The starting design was a 118-residue nanobody that sat against a BrnT family toxin from Azospirillum, using all three CDRs and part of its framework. Every structure and binding effect described here was computed rather than measured.

Target sequence: MTHRWDPVKAALNLANHGVPFELAEVLFTGPVQEVTDIRRDYGEVRIQAYGRINGRLFQCVYTWRDDGRTRWIISFRKANKREERRYG

Starting nanobody: EVQLVESGGGLVQPGGSLTLSCAASGFTGIFDYMAWYRQAPGKKRELVAGIFDDGFIFYMDSVKGRFTISRDNAKNSVYLQMNSLRAEDTAVYYCAAVRTGRDGYMYWGQGTLVTVSS

Structure prediction before any mutation:
């Protein structure tokens, strides 16, 4: 399983949320709850993954690439209070 | 302008310890996120550990249990205590610091070399 991303998106995500996309390597070593993102038509299926790193809940949005061998990371941030209640 | 300067690198035997330090100058606020990265010869730069301004800490699996990250906001500094060093930890270690927001930016240090060799 490989995690990859657009470097420009990673830099923007870091500037906006303070979360490096490399954290995907840690997030997906533990339990995650995944939800298909149906709110928008992205031209591809996007998956919202919720998981904890050292007790803090995060949301990572990704899409599958390379026939399910690669998670292509789109966004990564700390979960909000509503998400904590639902997925926490 | 903002500068990050790493120190504390050197030659150490396997099983040994080192403390890396990184001091920021030219910035009067608190960085939202500070981290250590490393780059071994012939490899891509990789994240090692990070620490947020609210004290949240994370480690990559390769160093978990051996390395400890900490920061001193009054000094705009971040530290990496490296214990139980292995040959695989040999790399140039880089400090990074991030301001988030509309003008968010990531700053890098020049690196400090850590060599673990018997």
């Amino acid at each position: 399983m490989t995690h990859r991303w657009d470097p420009v998106k990673a830099a923007l995500n870091l500037a906006n949320h303070g979360v490096p996309f490399e954290l995907a390597e840690v997030l997906f070593t533990g339990p995650v709850q995944e939800v298909t993102d149906i709110r928008r038509d992205y031209g591809e299926v996007r998956i919202q993954a919720y998981g904890r790193i050292n007790g803090r809940l995060f949301q990572c949005v990704y899409t599958w690439r390379d026939d399910g061998r690669t998670r292509w990371i789109i966004s990564f941030r700390k979960a909000n209070k509503r998400e904590e209640r639902r997925y926490g | 302008e903002v500068q990050l300067v790493e120190s504390g690198g050197g030659l150490v035997q396997p099983g040994g310890s080192l403390t890396l330090s990184c001091a920021a100058s030219g910035f009067t606020g608190i960085f939202d996120y500070m981290a250590w990265y490393r780059q071994a010869p012939g490899k891509k730069r990789e994240l090692v550990a990070g620490i947020f301004d609210d004290g949240f800490i994370f480690y990559m699996d390769s160093v978990k249990g051996r390395f400890t990250i900490s920061r001193d906001n009054a000094k705009n500094s971040v530290y990496l205590q490296m214990n139980s060093l292995r040959a695989e930890d040999t790399a140039v270690y880089y400090c990074a610091a991030v301001r988030t927001g509309r003008d968010g930016y990531m700053y890098w240090g020049q690196g400090t070399l850590v060599t673990v060799s018997s």

Numbering runs sequentially along each chain, with no antibody scheme. In CDR2, binder F56 lay against target I53, N54, R56 and F58, while binder D54 formed a salt bridge with target R56 and the backbone of binder I57 hydrogen-bonded to target N54. Binder Y33, L47, F52 and F58 surrounded the target's G18–P20 loop, and binder M60 rested on target E25 and V26. CDR3 met the target helix at L14 and A15.

## Design 1: F52W

F52W probably left the binder holding the target more tightly. In CDR2, the phenylalanine had rested on target G18 and V19. Tryptophan kept both, reached P20 and hydrogen-bonded to the G18 backbone. An indole offers a broader face and an NH donor, which plausibly suited a loop presenting both nonpolar surface and accessible backbone. This design became the template for the next swaps.

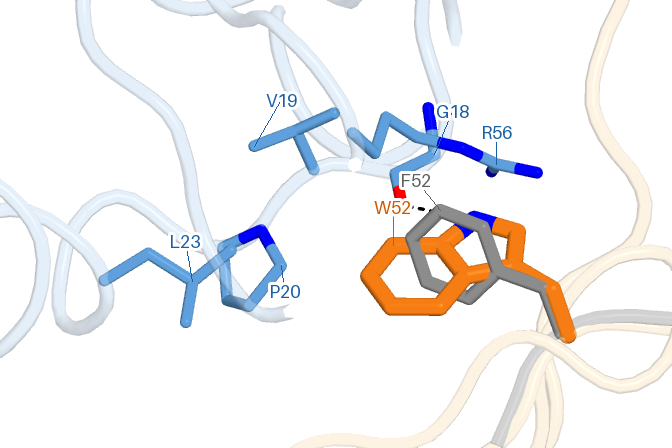
F52W beside target G18, V19 and P20, with the old side chain gray, the new one orange and target residues blue. These views use one predicted model apiece and draw its polar contacts as dashes; a bond that most other predictions lack is treated as absent in the text.

## Design 2: F56E

The predicted consequence of F56E was greatly weakened binding. This CDR2 ring had lain across target I53, N54, R56 and F58, and with glutamate the binder could not be placed reliably. Despite the nearby arginine, the patch apparently needed nonpolar cover more than another negative charge. The template kept F56.

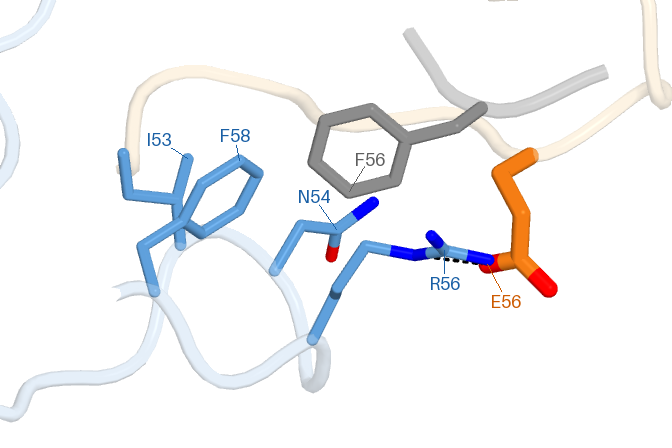
F56E with target I53, N54, R56 and F58.

## Design 3: M106V

Modelled engagement of the target intensified with M106V. The CDR3 methionine had touched target L14, whereas valine met both L14 and A15. Nearby, binder T100 moved from target A15 to N16 and H17, and binder G101 gained a backbone-to-backbone hydrogen bond with N16. The shorter side chain may have let CDR3 settle along the helix. This became the template.

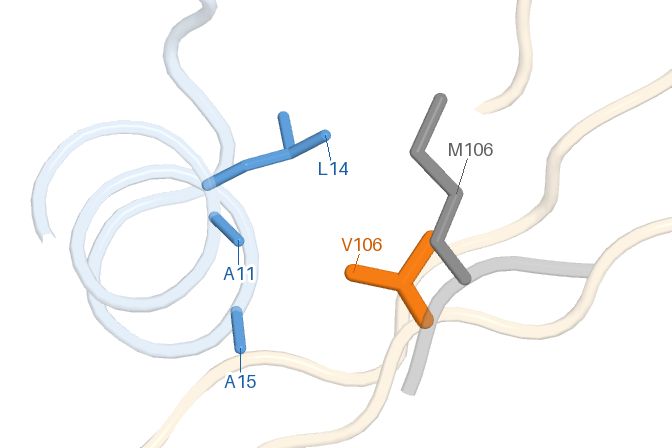
M106V with target A11, L14 and A15.

## Design 4: Y33L+W52F

With Y33L+W52F, the binder probably held on about as tightly as before. In CDR1, leucine kept the tyrosine's contact with target P20 but lost L14 and G18. Phenylalanine at 52 touched only G18, without the hydrogen bond, and binder G101 lost its bond to target N16. These losses do not explain the even result. The template stayed.

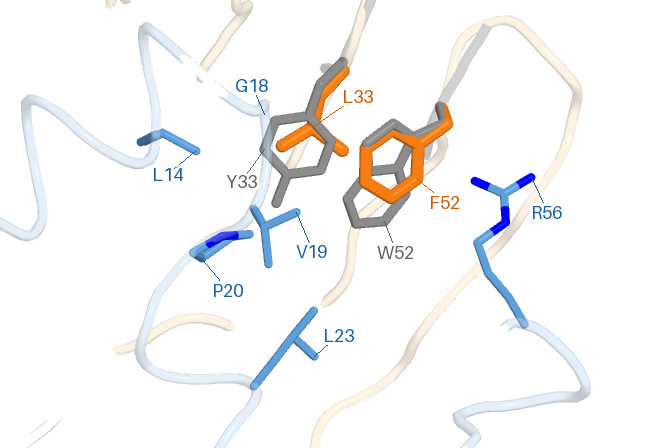
Y33L+W52F with target L14, G18, V19 and P20.

## Design 5: D54V

The computed effect of D54V was much weaker binding. The CDR2 aspartate had paired with target R56, which valine only grazed. Losing the salt bridge was the likely cost, since valine offers nothing to an arginine's charge. D54 was retained.

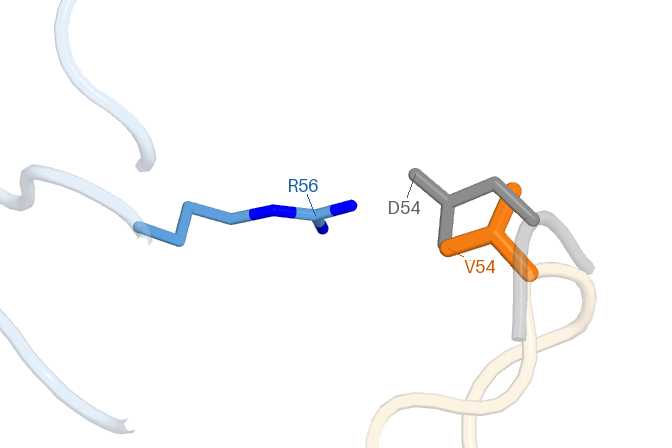
D54V with target R56.

## Design 6: D54L+T100V

Predicted engagement by the D54L+T100V variant waned sharply. Leucine gave up the salt bridge to target R56 and found no lasting partner. In CDR3, valine kept target H17 but lost N16, as did the backbone of binder G101. Design 5 made position 54 the main suspect, although T100V may have contributed. Neither swap was kept.

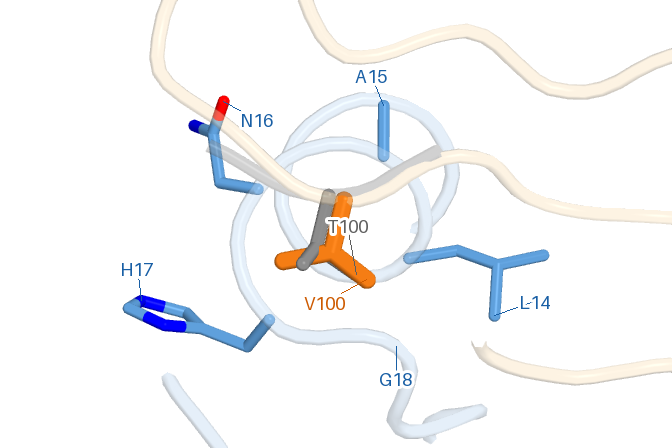
T100V with target residues L14 through G18.

## Design 7: T100M

T100M probably left the binder's grip much as it was. Methionine kept target N16 and H17 and extended to G18, while the bond from binder G101 to N16 disappeared. The added packing may have offset that loss. The template kept threonine.

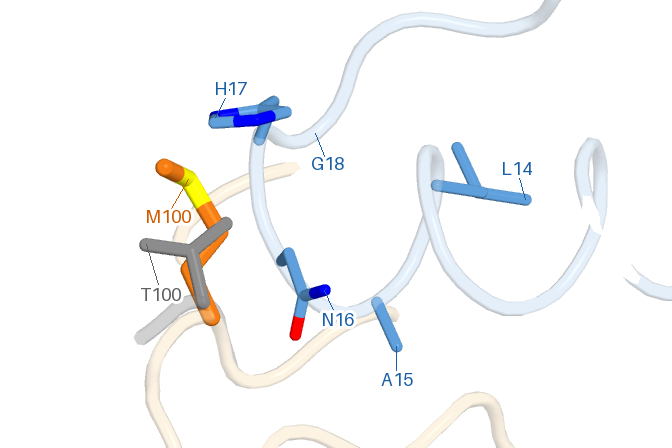
T100M with target N16, H17 and G18.

## Design 8: W52F+T100M

The modelled consequence of W52F+T100M was a large loss of binding. Phenylalanine still touched target G18 but gave up the hydrogen bond there, along with V19 and P20. The CDR3 contacts changed as in design 7. Because T100M alone was tolerated, removing the indole seemed costly here, though design 4 had absorbed the same swap alongside Y33L. The template stood.

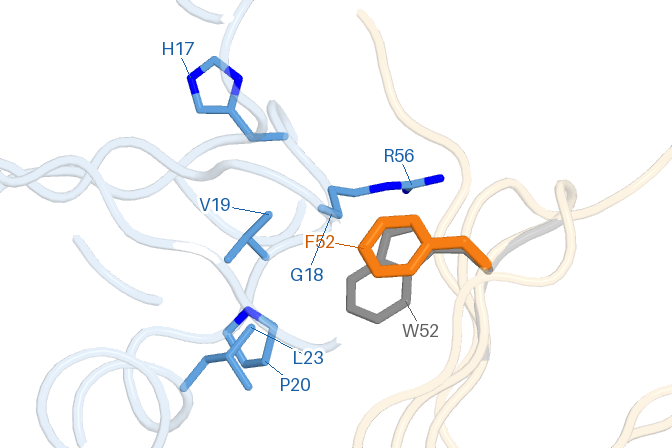
W52F with target H17, G18, V19 and P20.

## Design 9: W52K+V106M

Computed engagement fell steeply with W52K+V106M. No reliable pose emerged to compare with the template, where W52 covered the target's G18–P20 loop and V106 met L14 and A15. A flexible, charged lysine is a poor substitute for an indole, and methionine reversed an earlier gain, so both could have hurt. Both were dropped.

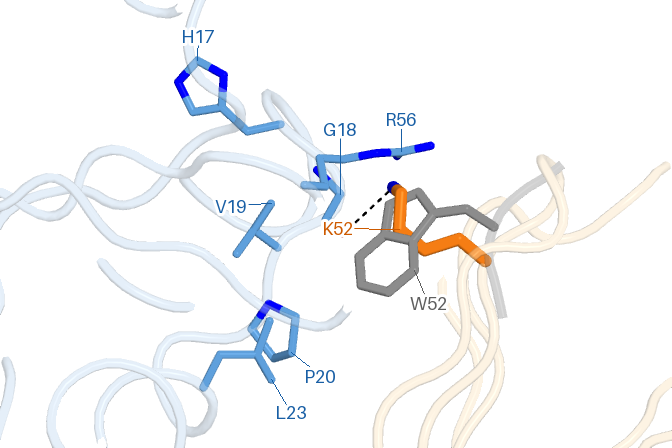
W52K with target G18, V19 and P20.

## Design 10: T100H+G104L

T100H+G104L probably left the binder far more loosely attached. Histidine lost the threonine's packing against target N16 and H17, merely brushing N16. Leucine settled against N16, where glycine had only skimmed A15. The rigid imidazole may have fitted the helix end poorly, but this design alone could not separate the two CDR3 swaps. The template was unchanged.

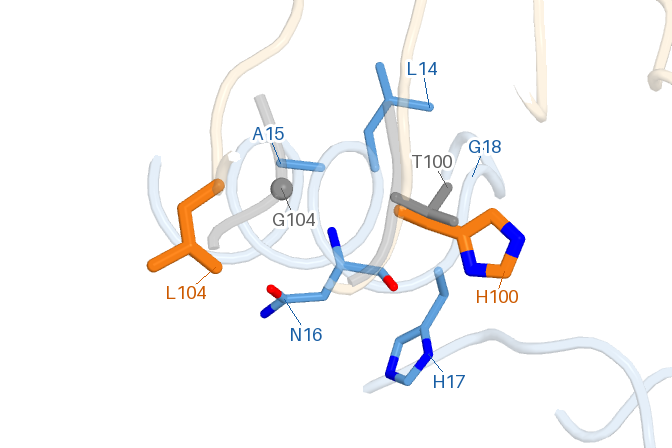
T100H+G104L with target A15, N16 and H17.

## Design 11: G101S

The predicted result of G101S was weakened binding. The CDR3 glycine's backbone had hydrogen-bonded to that of target N16, which serine scarcely reached. Glycine permits backbone angles that other residues resist, so a side chain may have distorted the loop. G101 stayed.

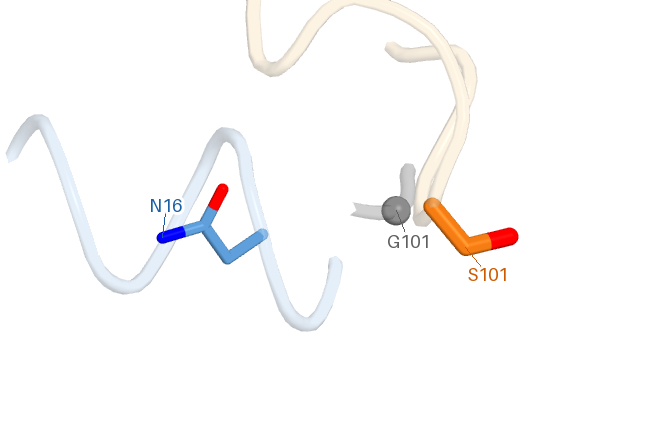
G101S with target N16.

## Design 12: Y105L

Modelled engagement by the Y105L variant persisted essentially unchanged. Tyrosine and leucine both just brushed target A15, suggesting that this CDR3 side chain contributed little to the interface. The swap was not carried forward.

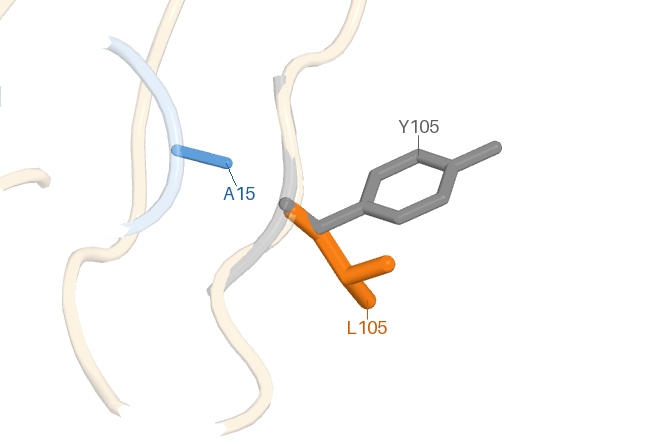
Y105L with target A15.

## Design 13: F58M+V106F

F58M+V106F probably loosened the binder's hold. Methionine at binder position 58 kept target L23 but lost P20, and phenylalanine at 106 made no stable contact where valine had met L14 and A15. Binder W52 also lost target V19, and binder G101 its bond to N16. Thinner CDR2 packing or excess bulk in CDR3 could have been responsible. Neither swap was adopted.

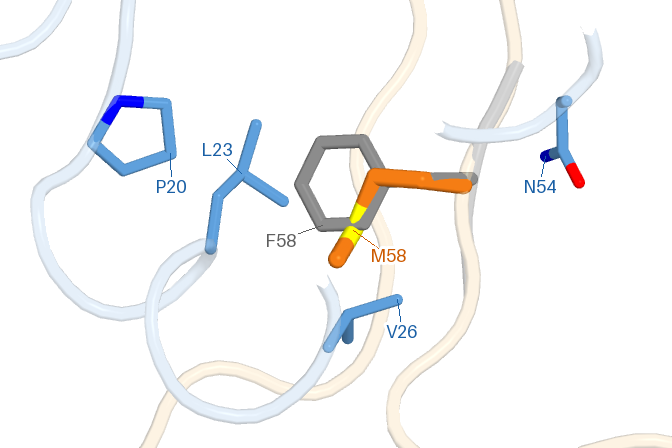
Binder F58M with target P20, L23, V26 and N54.

## Design 14: G104L

The computed consequence of G104L was preserved binding. Glycine had skimmed target A15, and leucine made only glancing contact with A15 and N16. This tolerance pointed to T100H, alone or in combination, as the trouble in design 10. The template kept glycine.

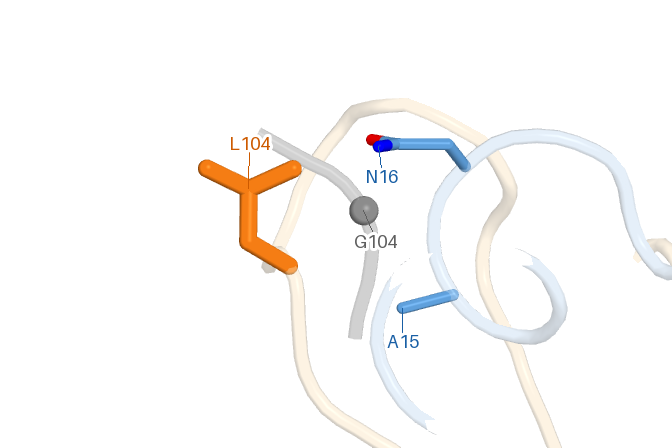
G104L with target A15 and N16.

## Design 15: V98I+Y105M

Predicted engagement waned with V98I+Y105M. In CDR3, valine had rested on target L14 and A15, but isoleucine kept only L14, and binder G101 lost its bond to N16. Position 105 still hardly reached A15. Since it had tolerated leucine, extra bulk at 98 was the likelier cause, though it was never tested alone. The template stayed.

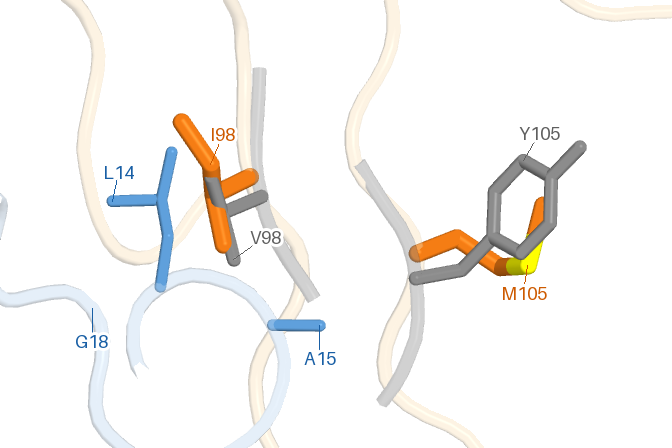
V98I+Y105M with target L14, A15 and G18.

## Design 16: Y33L+V106A

Y33L+V106A probably tightened the binder's hold. Leucine kept target G18 and P20 but lost L14, and alanine only grazed L14 and A15, where valine had packed. Meanwhile, binder framework residue L47 gained target L23. Smaller side chains may have let the surfaces seat better, but the contacts explain little of the gain, and neither swap can be credited alone. Both were kept.

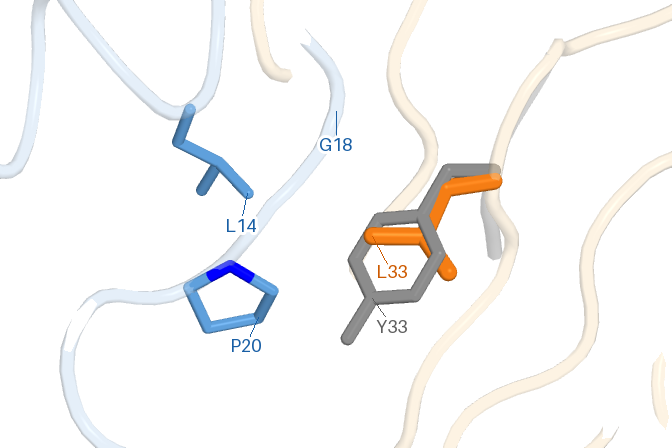
Y33L with target L14, G18 and P20.

## The final design

Design 16 was the best overall. It differed from the start by Y33L+F52W+M106A and was predicted to bind far better, with a confidently modelled interface.

Final nanobody: EVQLVESGGGLVQPGGSLTLSCAASGFTGIFDLMAWYRQAPGKKRELVAGIWDDGFIFYMDSVKGRFTISRDNAKNSVYLQMNSLRAEDTAVYYCAAVRTGRDGYAYWGQGTLVTVSS

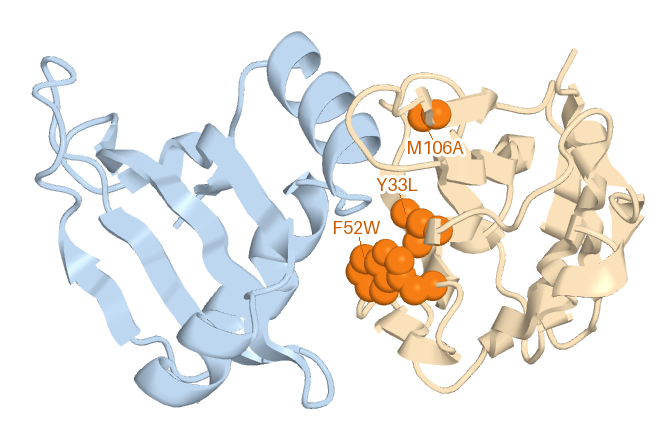
The final complex, with the target pale blue, the binder pale orange and the side chains changed by Y33L+F52W+M106A as orange spheres.

## What this target wants

The predictions favored an interface anchored by CDR2: an aromatic F56 on the patch around target I53 and F58, an acidic D54 facing target R56, and W52 offering a broad ring and a hydrogen bond to the target's G18–P20 loop. Binder L33, L47 and F58 completed the nonpolar surround of target P20.

Along the target helix, they favored a compact CDR3, with V98, G101, threonine or methionine at 100, and a small residue at 106, either valine or, better still, alanine paired with L33. Positions 104 and 105 each tolerated leucine. The backbone bond from binder G101 to target N16 was present in the best design but was sometimes lost without penalty.

The predictions argued against a negative charge at binder position 56, a nonpolar residue at 54 and serine at 101. With less certainty, because the swaps came in pairs, they also disfavored lysine at 52, methionine at 58, histidine at 100 and added bulk at 98 or 106.